# A minibinder for the helix and strand face of an octanoyltransferase

The surface covered by the binder combined a helix, bearing exposed phenylalanines among charged residues, with neighboring strands and loops. It belonged to octanoyl-[GcvH]:protein N-octanoyltransferase from Macrococcus caseolyticus. Every structure and outcome here was computed, and none was measured.

Target sequence: MTGSIFEGKWQYVDHTTGLQPMQSFSFDDMYCHLVGQGNDAVVRTWVHNHVVILGIHDARLPYLAEGIEYLNNKGYGAIVRNSGGLGVVLDAGVLNISLIFKGDISFSIDAGYEYMYELVQEMFASYGKRIEAKEITRSYCPGSYDLSIDGKKFAGISQRRVKGGIAVQIYLCIEGSGSERAELMRQFYDIALRGEVTKFHYPDIDSSCMASLEELLETELSVEEVLFKLLFAMKTLGATLSNNEMTNDMWTLYNIYFERMIERNSKLKINQEG

Starting binder, 73 residues: MSAEERFEVLLDELEKIVLEVEGDVSEELIEEAYRRLYKFLVDHFDEGMAEVIVASAIAYLLRRNREHRRRKQ

Binder helices 1 and 3 initially gathered around target Phe228 and Phe232. Each step was compared with the parent, the best design up to that point.

## Along helix 3 and across to helix 1

The first step, A59R, was favored by the calculation. Binder Ala59 had lacked a steady partner, whereas arginine formed a salt bridge with target Asp14 and a hydrogen bond to Thr16. Its length and charge probably suited this polar edge, although helix 1 also traded some contacts. Arg59 was carried forward.

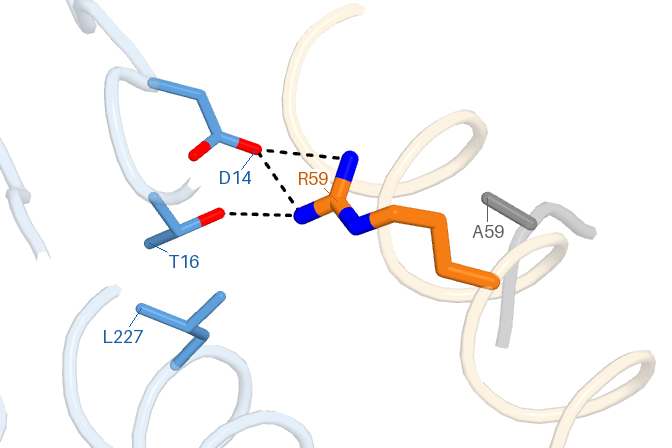
A59R near target Asp14, Thr16 and Leu227, with the old side chain gray, the new one orange and target residues blue. These views use one predicted model apiece and draw its polar contacts as dashes; some don't hold up in repeat predictions, and the text doesn't count them.

A57G left the modelled interface about as good as before. The methyl group of binder Ala57 had rested on target Phe228, which glycine scarcely reached. That contact seemed dispensable, but the parent stayed.

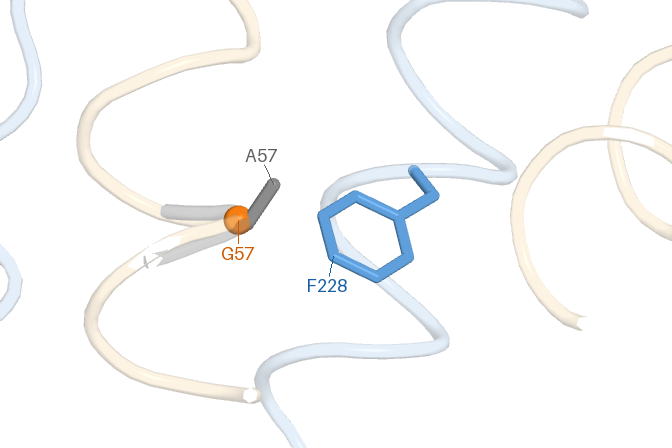
A57G beside target Phe228.

With E4D and Y60P together, the modelled interface deteriorated sharply. Binder Glu4 had hydrogen-bonded to target Ser126 and paired with Lys229, while Tyr60 had lain against target Glu224, Glu225 and Phe228. The variant could not be placed reliably and was dropped. Proline may have disrupted helix 3, but the shorter reach of aspartate could also have mattered.

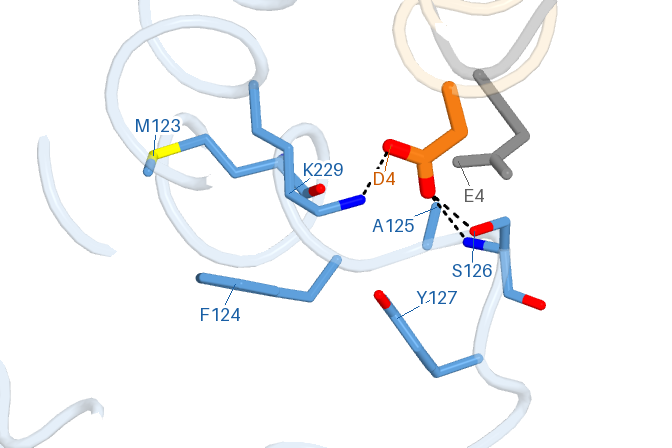
E4D with target residues Met123 through Tyr127 and Lys229.

S56I made the design more likely to bind, by the model. Binder Ser56 had only grazed the target, whereas isoleucine settled against target Tyr12, Glu224, Leu227 and Phe228. A larger nonpolar side chain presumably filled space that serine had left open. This became the parent.

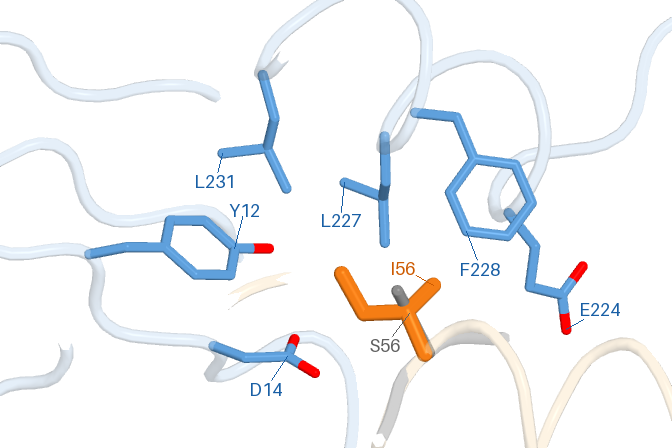
S56I among target Tyr12, Asp14, Glu224, Leu227, Phe228 and Leu231.

## The outer positions and the rim

K16A was computed to be neutral. Neither lysine nor alanine at this helix 1 position engaged the target steadily. Binder Phe7 regained contact with target Phe232, without evident benefit, and the change was not kept.

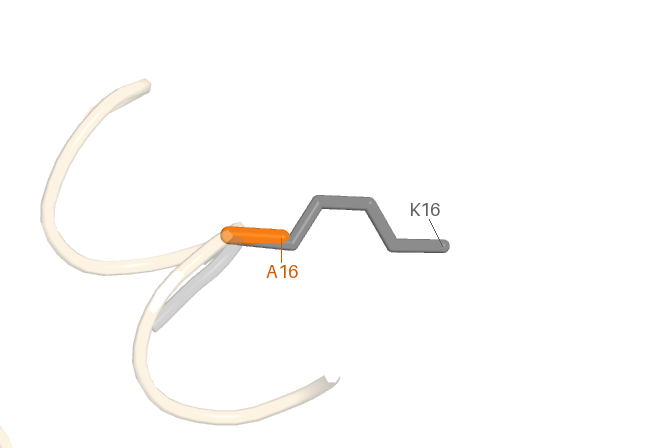
K16A, with no target residue near enough to draw.

R70E was level with the parent by the score and was also set aside. This position, late in helix 3, had no lasting target partner with either charge, which probably explained the indifference.

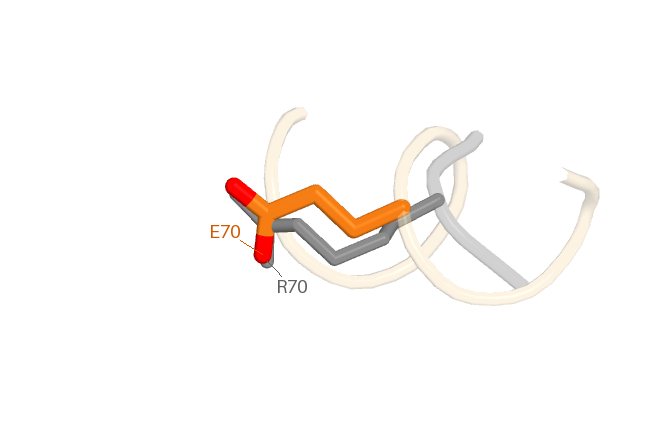
R70E, with no target residue within drawing range.

The calculation showed no real preference for R6Q. In helix 1, binder Arg6 had touched target Phe232 and Lys235 and hydrogen-bonded to Thr236, at the price of placing like charges together. Glutamine kept only the Phe232 contact. Relief of repulsion may have offset the lost interactions, and Arg6 remained.

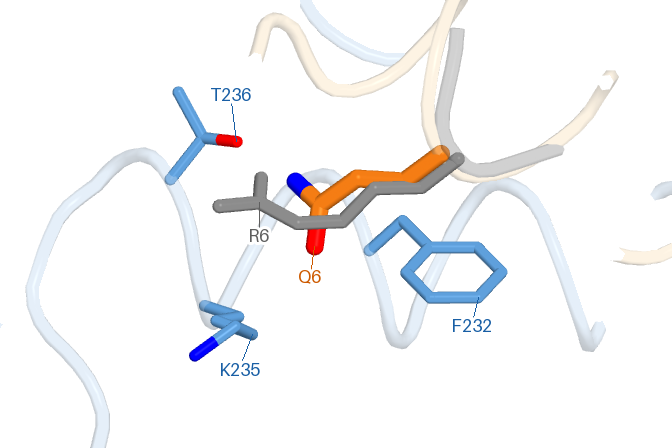
R6Q near target Phe232, Lys235 and Thr236.

## Helix 2 and the strand edge

The pair H44Y and K72L was superior by the score. In helix 2, binder His44 had made no steady contact, but tyrosine lay against target Phe232 and Lys235, with a backbone hydrogen bond to the latter. Position 72 had no steady partner before or after. The pose also shifted: binder Glu4 left target Ser126 for Phe232, and binder Glu8 recovered a salt bridge with target Lys229. Tyrosine's broad ring offered a plausible explanation, but neither change was tested alone. Both entered the parent.

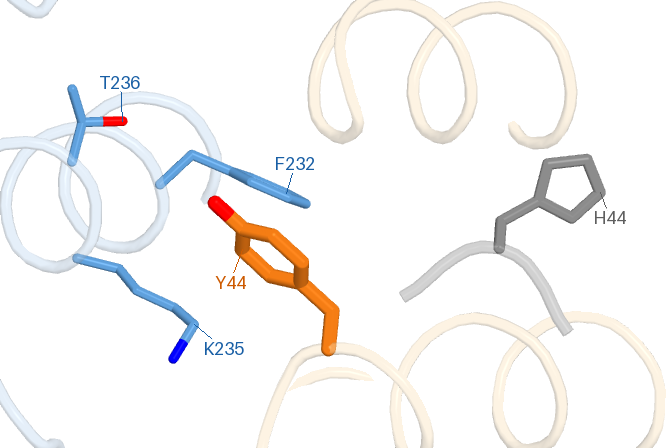
H44Y near target Phe232, Lys235 and Thr236, with the old binder laid onto the new pose.

L37A with V52T left the design about equally likely to bind, by the model. Position 37 in helix 2 lacked a target partner either way. In helix 3, binder Val52 had leaned on target Tyr12 and Asn243; threonine, similar in shape, kept the former and hydrogen-bonded to the latter. The added bond brought the pair no net advantage, and the parent stood.

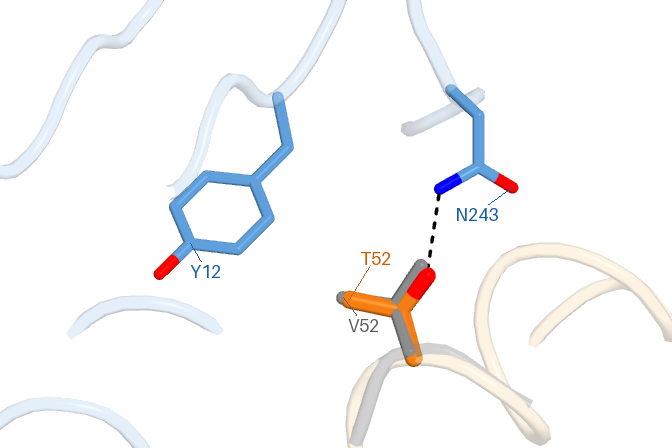
V52T beside target Tyr12 and Asn243.

## The loop and its surroundings

F45N was disfavored by the calculation. From the loop between helices 2 and 3, binder Phe45 had nestled among target Leu231, Phe232, Lys235 and Leu241. Asparagine merely brushed Lys235, so a small polar group probably left this largely nonpolar patch uncovered. Phenylalanine was retained.

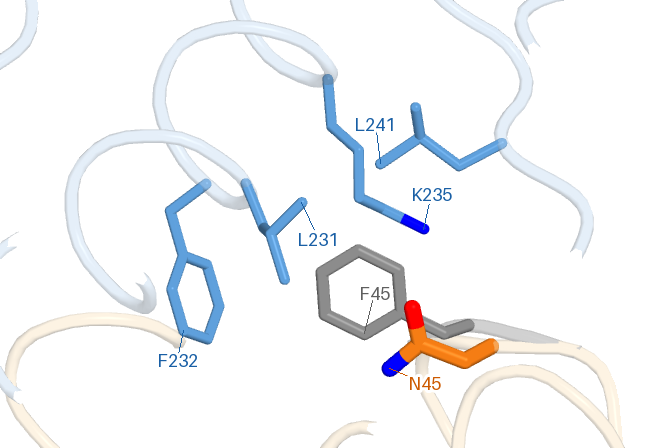
F45N among target Leu231, Phe232, Lys235 and Leu241.

D43N made no appreciable difference to the modelled interface. Neither the acid nor the amide at this helix 2 position held a target contact, and the change was not adopted.

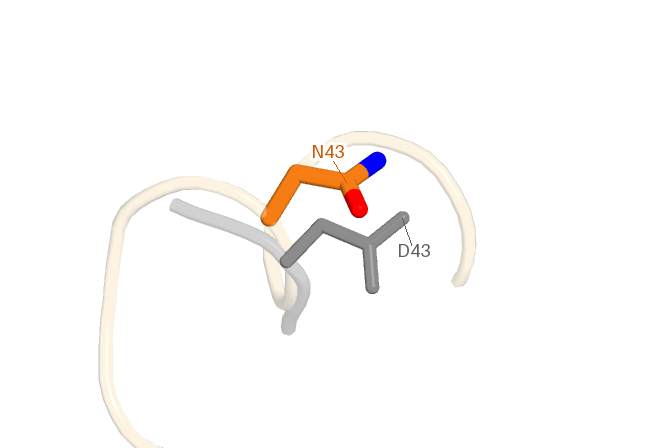
D43N, with no target residue close enough to show.

D46S combined with A57G was computed to be neutral. In the loop, binder Asp46 had only skimmed target Leu241 and Ser242, and serine skimmed just Leu241. Glycine again drew away from target Phe228. New salt bridges, from binder Arg59 to target Glu224 and binder Arg63 to target Glu175, yielded no overall gain. The parent was kept.

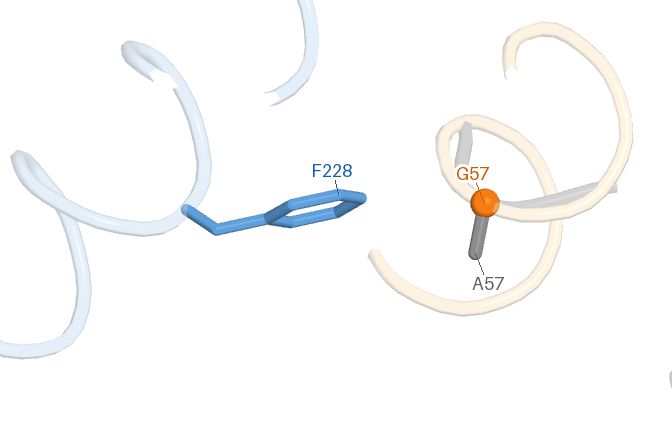
A57G, made together with D46S, next to target Phe228.

## Around the target's phenylalanines

F7L with A57T was far inferior by the score and was discarded. Binder Leu7 still met target Phe228 and Phe232, as Phe7 had, and Thr57 still met Phe228. However, binder Ile56 lost target Phe228, and binder Tyr60 lost target Glu225. Branched threonine may have crowded helix 3, or leucine may have fitted less well than an aromatic ring. The contacts did not fully explain so large a drop or separate the two changes.

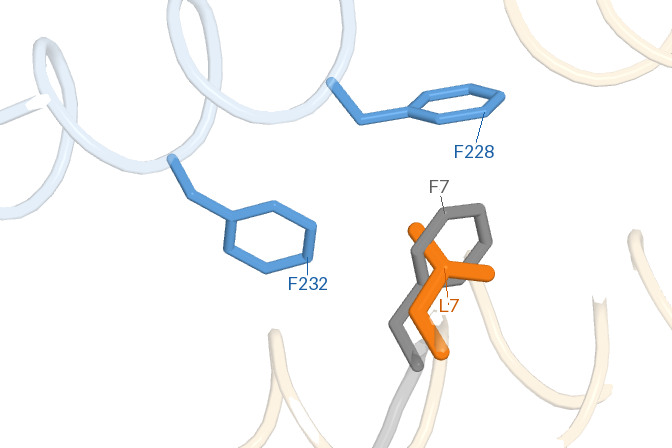
F7L facing target Phe228 and Phe232.

F45L with A57G was computed to be unfavorable and was not kept. Binder Leu45 held on to target Lys235 but lost Leu231, Phe232 and Leu241, while Gly57 hardly reached target Phe228. Because A57G had been tolerated earlier, leucine was the likelier cause. Together with F45N, this suggested that position 45 needed phenylalanine's size and shape as well as its nonpolar character.

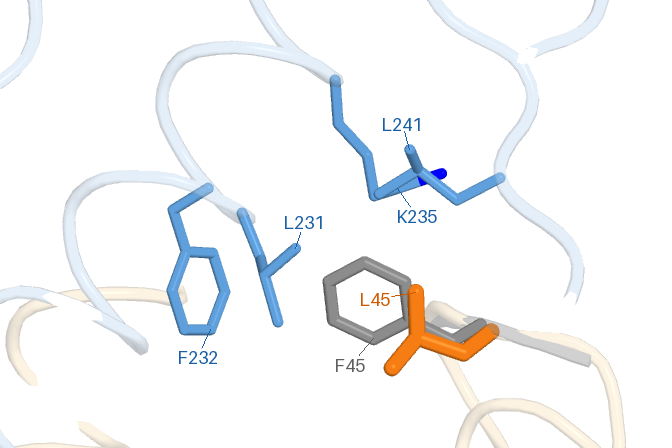
F45L among target Leu231, Phe232, Lys235 and Leu241.

## The interface as a whole

The best design carried H44Y, S56I, A59R and K72L. It was far superior to the start by the score, and its interface was predicted with confidence.

Final binder: MSAEERFEVLLDELEKIVLEVEGDVSEELIEEAYRRLYKFLVDYFDEGMAEVIVAIAIRYLLRRNREHRRRLQ

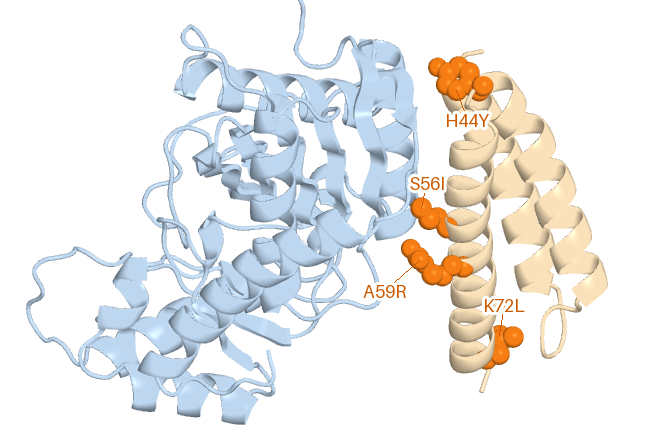
The final complex, with the target pale blue, the binder pale orange and side chains differing from the start as orange spheres.

The predictions favored broad nonpolar coverage of target Phe228, Leu231, Phe232 and Leu241. Binder Phe7, Leu11, Phe45, Met49 and Ile53 supplied it, with isoleucine preferred over serine at 56 and phenylalanine over leucine or asparagine at 45. Tyr44 extended the covered area, though its benefit was seen only alongside Leu72.

At the edges, the favored design matched charges: binder Arg59 with target Asp14, binder Arg63 with target Glu224, and binder Glu4 and Glu8 with target Lys229. Single changes at binder positions 16, 43 and 70, away from the contacts, offered nothing. The predictions argued against shrinking Phe45, against combining Leu7 with Thr57, and against pairing Asp4 with a proline at position 60 of helix 3.